Student: How does a binder grip a surface where prolines, a valine and a tyrosine lie among charged side chains and exposed backbone? That is the problem at this site on a glyoxalase from Bacillales.

The target sequence is: MFTIGSIFIPVTDIQKSTVWYESNLGVKKIDSWEEGAGFYFPSGSAQLALVQVDTPQPTEFVIKGKRRNVYYNFVVQDIEAVHRQLNANGVVTTEIEEFGDMKGFDFYDPDGNPFSVVNEEEGSPFHSDHIKKQQEHDKTSACE

The starting design, a minibinder of 72 residues, is: QSPKEELKERLAILKEEDPETYRRAESKIDAGKISEDQAKVFVRYLITRSEQAESLEDLIDIALDVAEIILQ

Co-folded model of the target and the binder:
């Protein structure tokens, strides 16, 4: 059985980025080593690891032509509050955009690494509550 | 060189292609509407994306993306 262990973020200044991620994403440090540090989020089991690099390397990929996609997004409950807090902290963000009942914006870390933030659309098969129910169902069904 | 001056220098590609957008972004930078730390983030964004650019048009688009964030 597989689970997501960590996402990895390349950073050029591990000490500055540690403070930045703790302050802005609310992650808490697990441990550090020569060229990295590992953190956990307020909820869930997935972790975040910072990896020291010499030059900036992006946390996104090219889809087609000029279109890009972030490797990672973060889910939040109150996207307006998160957006306000990040802007109050001086974090570079885009404006919140609406797509049906879902909202999202991008933000950038000290190295220019992009990430997206989204809320979850009620009734979506991708909603975390639905996924938890499906996982629980799969465990009980496997006993049959 | 300060991050704000470097940012303006890297956005200068817009002087020919979209001079009004350049002037508006320059005005916000000079007025202190963005911090030195924010300017560093924009510079890092421009460097990383520009290394992947395949044409002058790509470079212009990357600069426009940054200017749009500054102007929002």
């Amino acid at each position: 059985m597989f689970t997501i262990g960590s996402i990895f973020i390349p950073v050029t200044d591990i000490q500055k980025s540690t403070v930045w991620y703790e302050s802005n994403l609310g992650v808490k440090k697990i441990d550090s080593w020569e060229e990295g540090a590992g953190f956990y989020f307020p909820s869930g089991s997935a972790q975040l690891a910072l990896v020291q690099v010499d030059t900036p390397q992006p946390t996104e990929f090219v889809i087609k032509g000029k279109r890009r996609n972030v490797y990672y997004n973060f889910v939040v409950q109150d996207i307006e509050a998160v957006h306000r807090q990040l802007n109050a902290n001086g974090v570079v963000t885009t404006e919140i955009e609406e797509f049906g009942d879902m909202k999202g914006f991008d933000f950038y870390d000290p190295d220019g690494n992009p990430f997206s933030v989204v809320n979850e659309e009620e009734g979506s098969p991708f909603h975390s509550d639905h996924i938890k129910k499906q996982q629980e169902h799969d465990k009980t069904s496997a006993c049959e | 060189q300060s991050p704000k001056e470097e940012l303006k220098e890297r956005l200068a590609i817009l002087k020919e292609e979209d001079p009004e957008t350049y002037r508006r972004a320059e005005s916000k930078i000079d007025a202190g509407k963005i911090s030195e730390d924010q300017a560093k983030v924009f510079v890092r964004y421009l460097i990383t994306r520009s290394e992947q650019a395949e044409s002058l048009e790509d470079l212009i688009d990357i600069a426009l993306d940054v200017a749009e964030i500054i102007l929002q």

Tutor: It has to cover the nonpolar patches while offering partners to the polar groups it shields from water. This binder meets the site with helix 3, helix 4 and its terminal residue. Every structure and outcome here reflects a computed view of the interface, and none is a laboratory measurement. Each design is compared with the parent, meaning the best design so far.

Student: What happens with R44N, T48R and Q72N together?

Tutor: The modelled interaction gets weaker. On binder helix 3, Asn44 trades arginine's salt bridge with target Asp111 for a hydrogen bond to the backbone of target Pro110. The new Arg48 pairs with target Glu60, while binder Arg49 loses that same pairing. At the binder's end, the shorter Asn72 loses the backbone hydrogen bonds to target Thr93 and Glu95. The losses may outweigh the gains, but no edit is isolated.

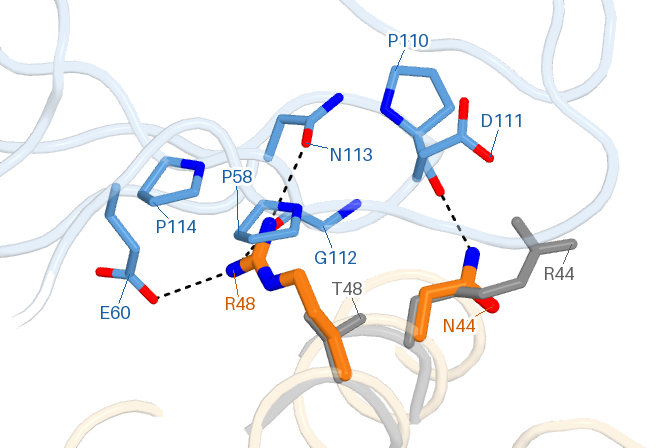
R44N and T48R near target Glu60, Pro110 and Asp111, with old side chains gray, new ones orange and target residues blue. Dashes in these pictures mark polar contacts in a single prediction; some don't hold up in repeat predictions, and the text doesn't count them.

Student: What about R44K, R49D and E57M?

Tutor: This design is predicted to bind far more weakly, and it cannot be placed reliably on the target. In the parent, binder Arg44, Arg49 and Glu57 form salt bridges with target Asp111, Glu60 and Lys66, respectively. Aspartate at 49 would face another acid, which is one plausible cause.

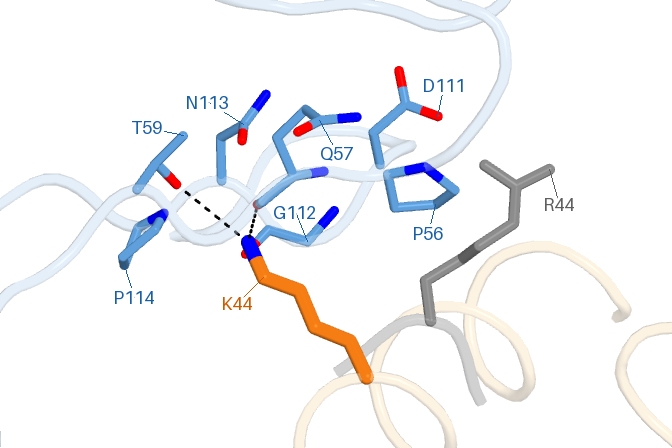
R44K beside target Pro56, Asp111 and Gly112.

Student: And V41N, R44L and E57Y?

Tutor: Together they are predicted to impair binding greatly, leaving the arrangement uncertain. Binder Val41 normally rests against target Val92 and Pro110, a nonpolar patch that may suit asparagine poorly. The other edits remove charges that pair with the target, so the blame cannot be divided.

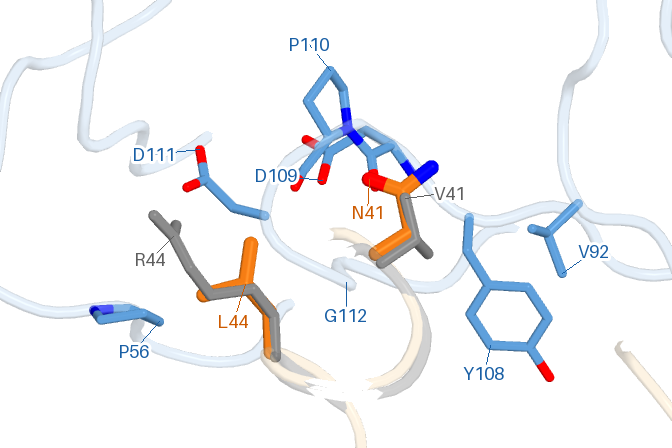
V41N and R44L laid onto the parent's pose, near target Val92, Pro110 and Asp111.

Student: What does R49H do alone?

Tutor: The modelled interaction gets much weaker, with no dependable docking. Arg49, on binder helix 3, pairs with target Glu60 and lies against target Arg68 despite their like charges. Histidine is shorter and mostly neutral, which suggests that reach and positive charge matter here.

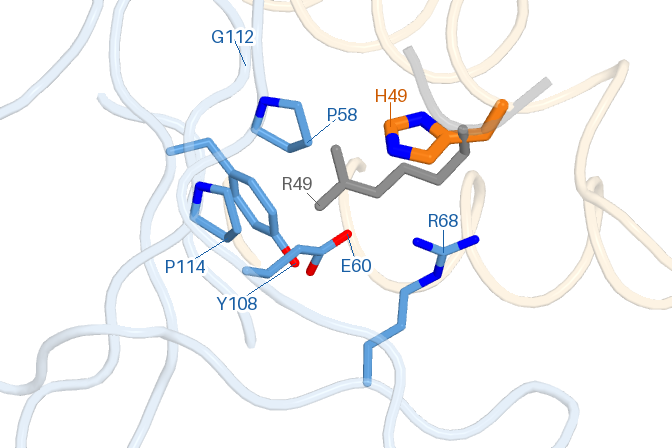
R49H laid onto the parent's pose, near target Glu60 and Arg68.

Student: How do Y45T, E57D and I69S fare?

Tutor: The result is expected to be a much weaker binder, and its placement is unresolved. In the parent, binder Tyr45 and Ile69 converge from helices 3 and 4 on target Tyr108, and Ile69 also meets target Thr94. Small polar replacements probably leave that surface poorly covered, though shortening the acid at 57 may contribute.

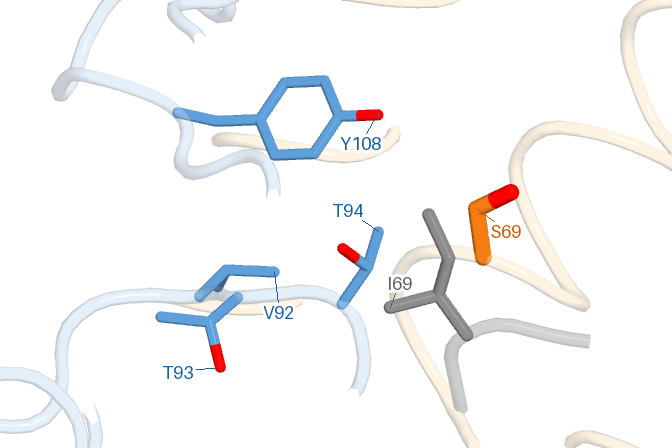
I69S beside target Thr94 and Tyr108.

Student: Suppose the edits are Y45E, E57D and D58E.

Tutor: That design is also predicted to bind far more weakly, and its new contacts cannot be trusted. Glutamate at 45 would put a charge where the binder's ring meets target Tyr108, a likely cost. The helix 4 edits also reshape acids near target Lys66, although binder Asp58 only grazes it in the parent.

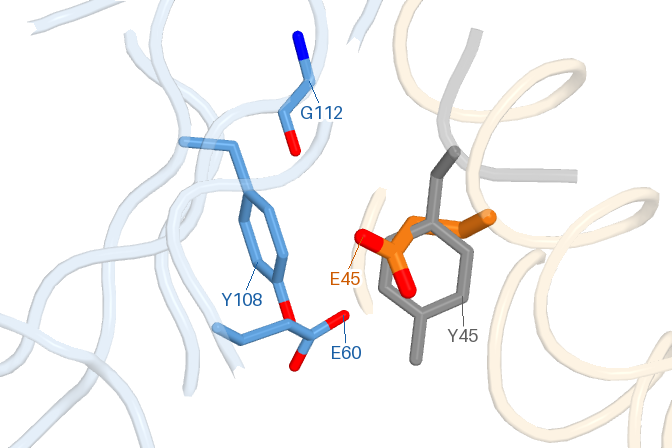
Y45E among target Glu60, Tyr108 and Gly112.

Student: What comes of R44V, E57W and I69L?

Tutor: Predicted binding is about the same, so the parent stays. Binder Val44 still touches target Pro56 and Asp111, but without arginine's salt bridge or its hydrogen bond to target Thr12. Binder Trp57 only brushes target Lys66, and Leu69 keeps target Thr94 while losing Tyr108. The salt bridges from 44 and 57 therefore look dispensable, at least in this combination.

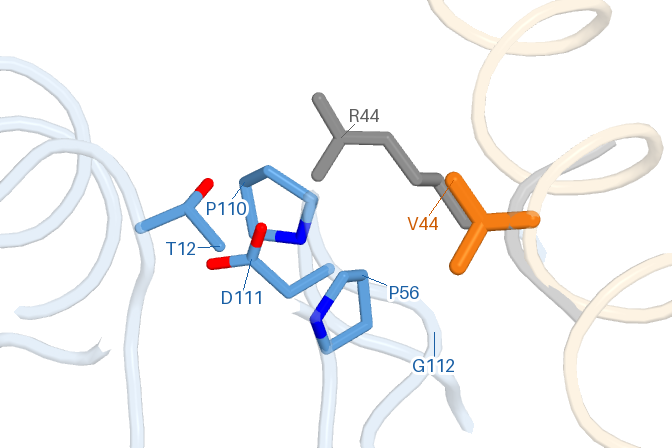
R44V near target Thr12, Pro56 and Asp111.

Student: And R44E by itself?

Tutor: It is predicted to impair binding severely, and no clear bound arrangement emerges. The edit puts an acid where binder Arg44 pairs with target Asp111. Since neutral valine is tolerated in the previous design, repulsion is a likelier explanation than the missing salt bridge.

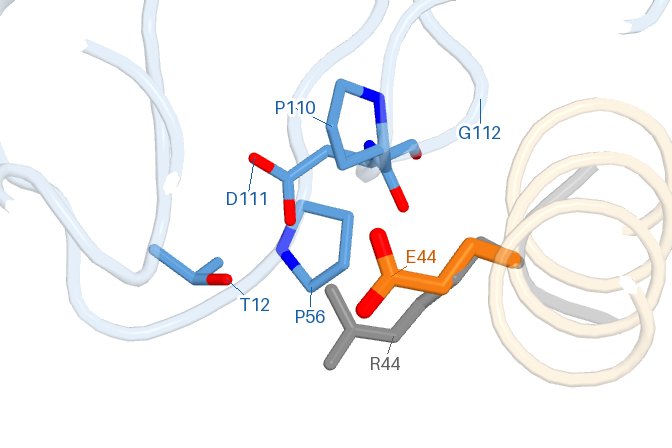
R44E laid onto the parent's pose, near target Pro56 and Asp111.

Student: What about Q38E, D58P and I69K?

Tutor: The modelled interaction gets far weaker, and the binder's position is uncertain. Each edit has a plausible cost. Glutamate cannot donate the hydrogen bond that binder Gln38 makes to the backbone of target Gly90, proline may distort helix 4, and lysine brings a charge to where binder Ile69 covers target Thr94 and Tyr108.

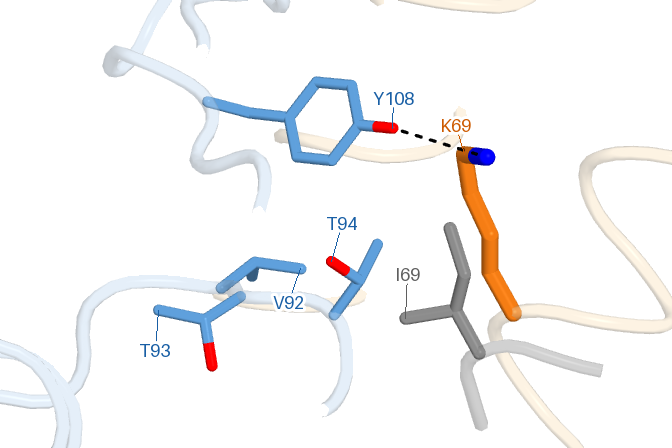
I69K beside target Val92, Thr94 and Tyr108.

Student: What does R44N do on its own?

Tutor: This design is predicted to bind more tightly, and it becomes the parent. Binder Asn44 gives up the salt bridge but stays against target Asp111 and hydrogen bonds to the backbone of target Pro110. A close approach between like charges, binder Lys40 and target Lys16, also disappears. Either change could help. The first design's setback thus seems to come from adding T48R, Q72N or both.

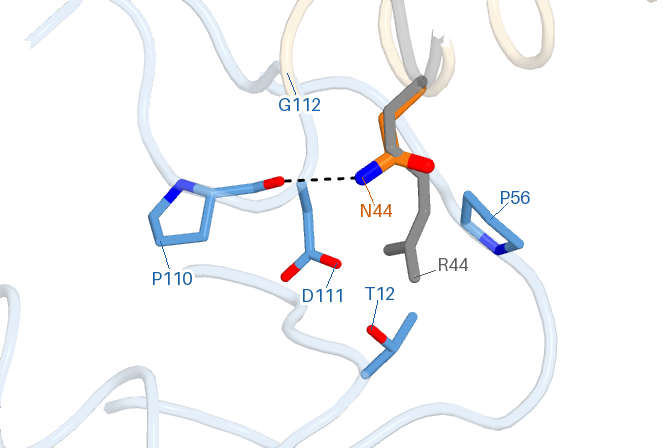
R44N near target Pro56, Pro110 and Asp111.

Student: From that parent, what do N44H, T48Y and Q72L give?

Tutor: They give what is expected to be a much weaker binder, with no settled placement. Binder Thr48 sits against target Pro56 and Pro58, where tyrosine may be too bulky. Binder Gln72 hydrogen bonds to the backbone of target Thr93, which a leucine side chain cannot do. Histidine's share cannot be separated from these.

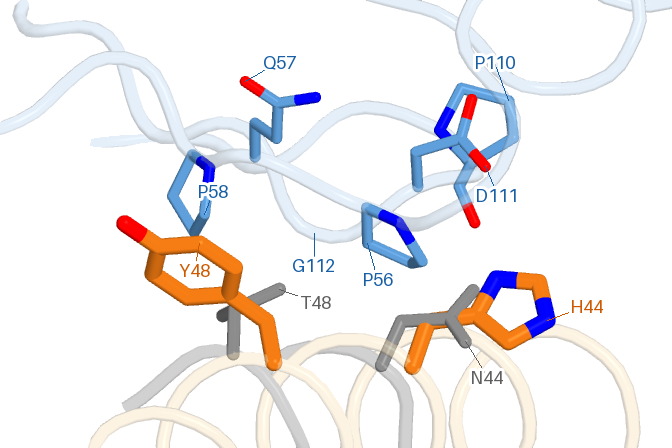
N44H and T48Y near target Pro56, Pro58 and Asp111.

Student: How does Q38M fare?

Tutor: The modelled interaction gets much weaker. On binder helix 3, Met38 still lies against target Val92, but glutamine's hydrogen bond to the backbone of target Gly90 is gone. A new salt bridge between binder Asp37 and target Lys16 does not compensate. The amide seems to matter more than the bulk.

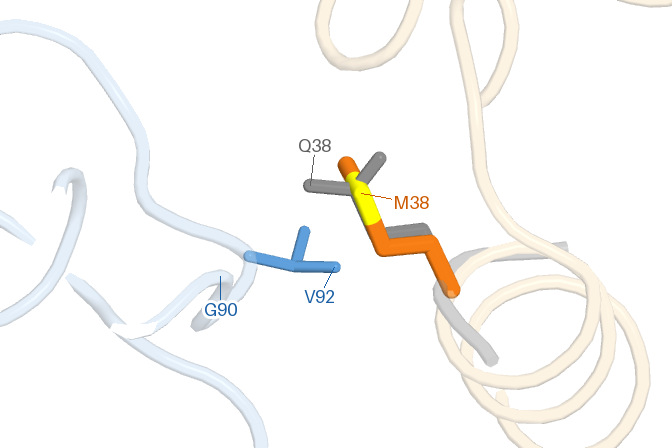
Q38M beside target Gly90 and Val92.

Student: What happens with K15A, N44H and Y45I?

Tutor: They are predicted to improve binding greatly, and all three pass into the new parent. Binder His44 keeps the contacts with target Pro110 and Asp111 and adds Pro56. Binder Ile45 meets target Gly112 as well as Tyr108. A closer fit against this loop may explain the gain, but no edit is isolated, including K15A on helix 1, where neither residue steadily touches the target.

The contacts explain the size of the gain poorly, because binder Gln52 and Gln72 lose hydrogen bonds to target Arg68 and Thr93, and binder Lys40 again approaches target Lys16.

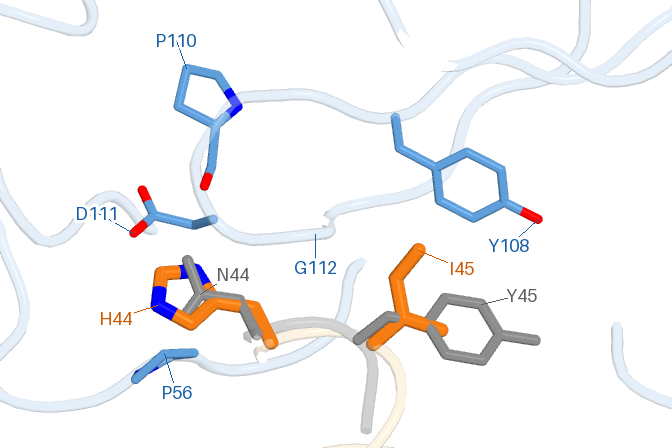
N44H and Y45I near target Pro56, Tyr108, Pro110 and Gly112.

Student: And Q38G, Q52L and D58E?

Tutor: That design is predicted to bind far more weakly, with no reliable geometry. In the parent, binder Gln52 only skims target Val62 and Arg68, and binder Asp58 hardly reaches target Lys66. Suspicion falls on Q38G, which removes the amide, as Q38M does, and may loosen the helix.

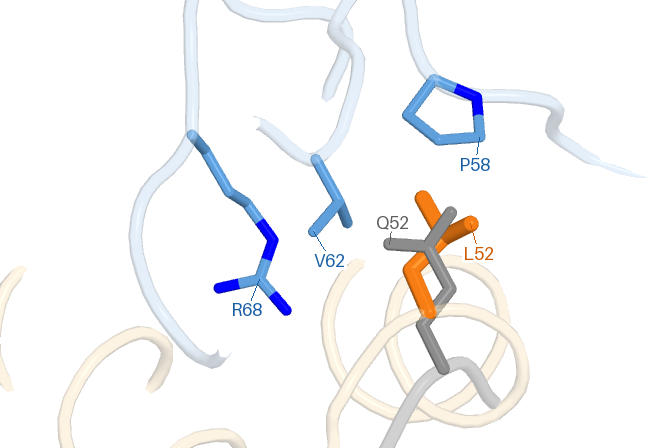
Q52L near target Pro58, Val62 and Arg68.

Student: What does H44R do?

Tutor: The modelled interaction is essentially unchanged, and the parent keeps histidine. Here binder Arg44 retains the hydrogen bond to target Pro110 and gains a salt bridge with Asp111, but loses contact with Pro56. Again, that salt bridge brings no evident net advantage.

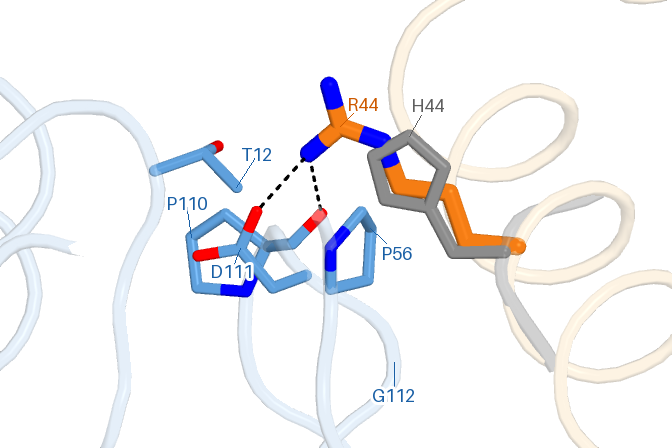
H44R beside target Pro56, Pro110 and Asp111.

Student: What about V41T?

Tutor: Predicted binding stays about level, and valine is retained. Binder Thr41 holds on to target Val92 but loses Pro110, while binder Asp61 loses its salt bridge with target Lys66. Threonine shares valine's branched shape, which may be enough here.

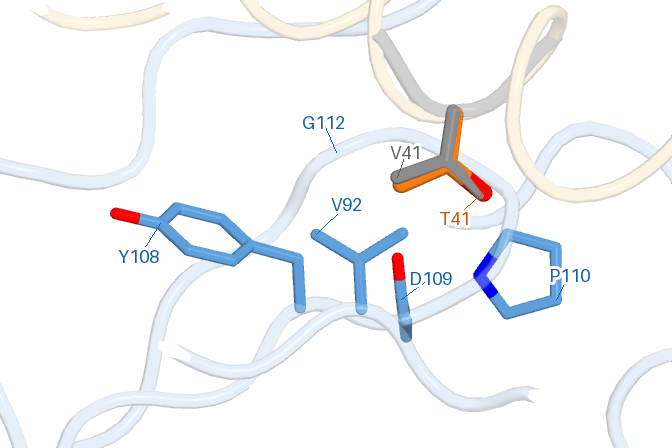
V41T near target Val92, Tyr108 and Pro110.

Student: Which design ranks highest overall?

Tutor: It is the one carrying K15A, R44H and Y45I relative to the start. It is expected to be a much stronger binder than the starting design, and its interface is predicted with confidence.

Its sequence is: QSPKEELKERLAILAEEDPETYRRAESKIDAGKISEDQAKVFVHILITRSEQAESLEDLIDIALDVAEIILQ

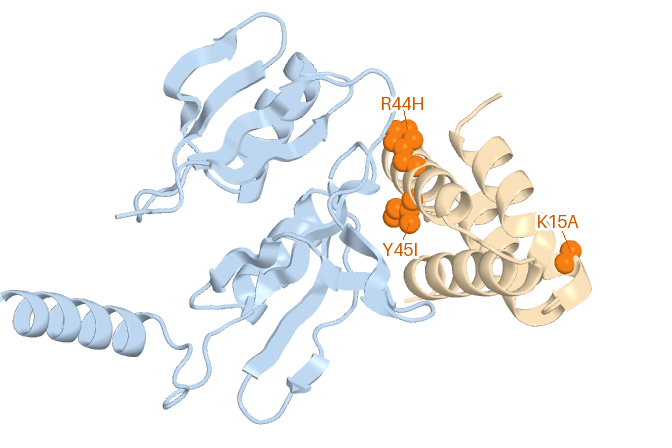
The whole final complex, with the target pale blue, the binder pale orange and the side chains from K15A, R44H and Y45I as orange spheres.

Student: So what does this target want from a binder?

Tutor: The predictions most clearly favor two polar anchors on helix 3: glutamine at 38 for the backbone of target Gly90, and arginine at 49 for target Glu60. At binder position 44 they favor a residue that hydrogen bonds to the backbone of target Pro110, as asparagine and histidine do, and as arginine does in the best design's setting. A positive charge there is optional.

Around target Val92 and Tyr108, they favor a small branched side chain at binder position 41 and hydrophobic ones at 45 and 69, with Gln72 reaching the backbone of target Glu95. The evidence for 45, 69 and 72 comes only from combined edits. Individual salt bridges to target Lys66 appear less important.

The predictions argue against an acid at binder position 44, losing the amide at 38, or a shorter, uncharged or acidic residue at 49. Less certainly, they disfavor bulky side chains at 48 and small polar or charged ones at 45 and 69.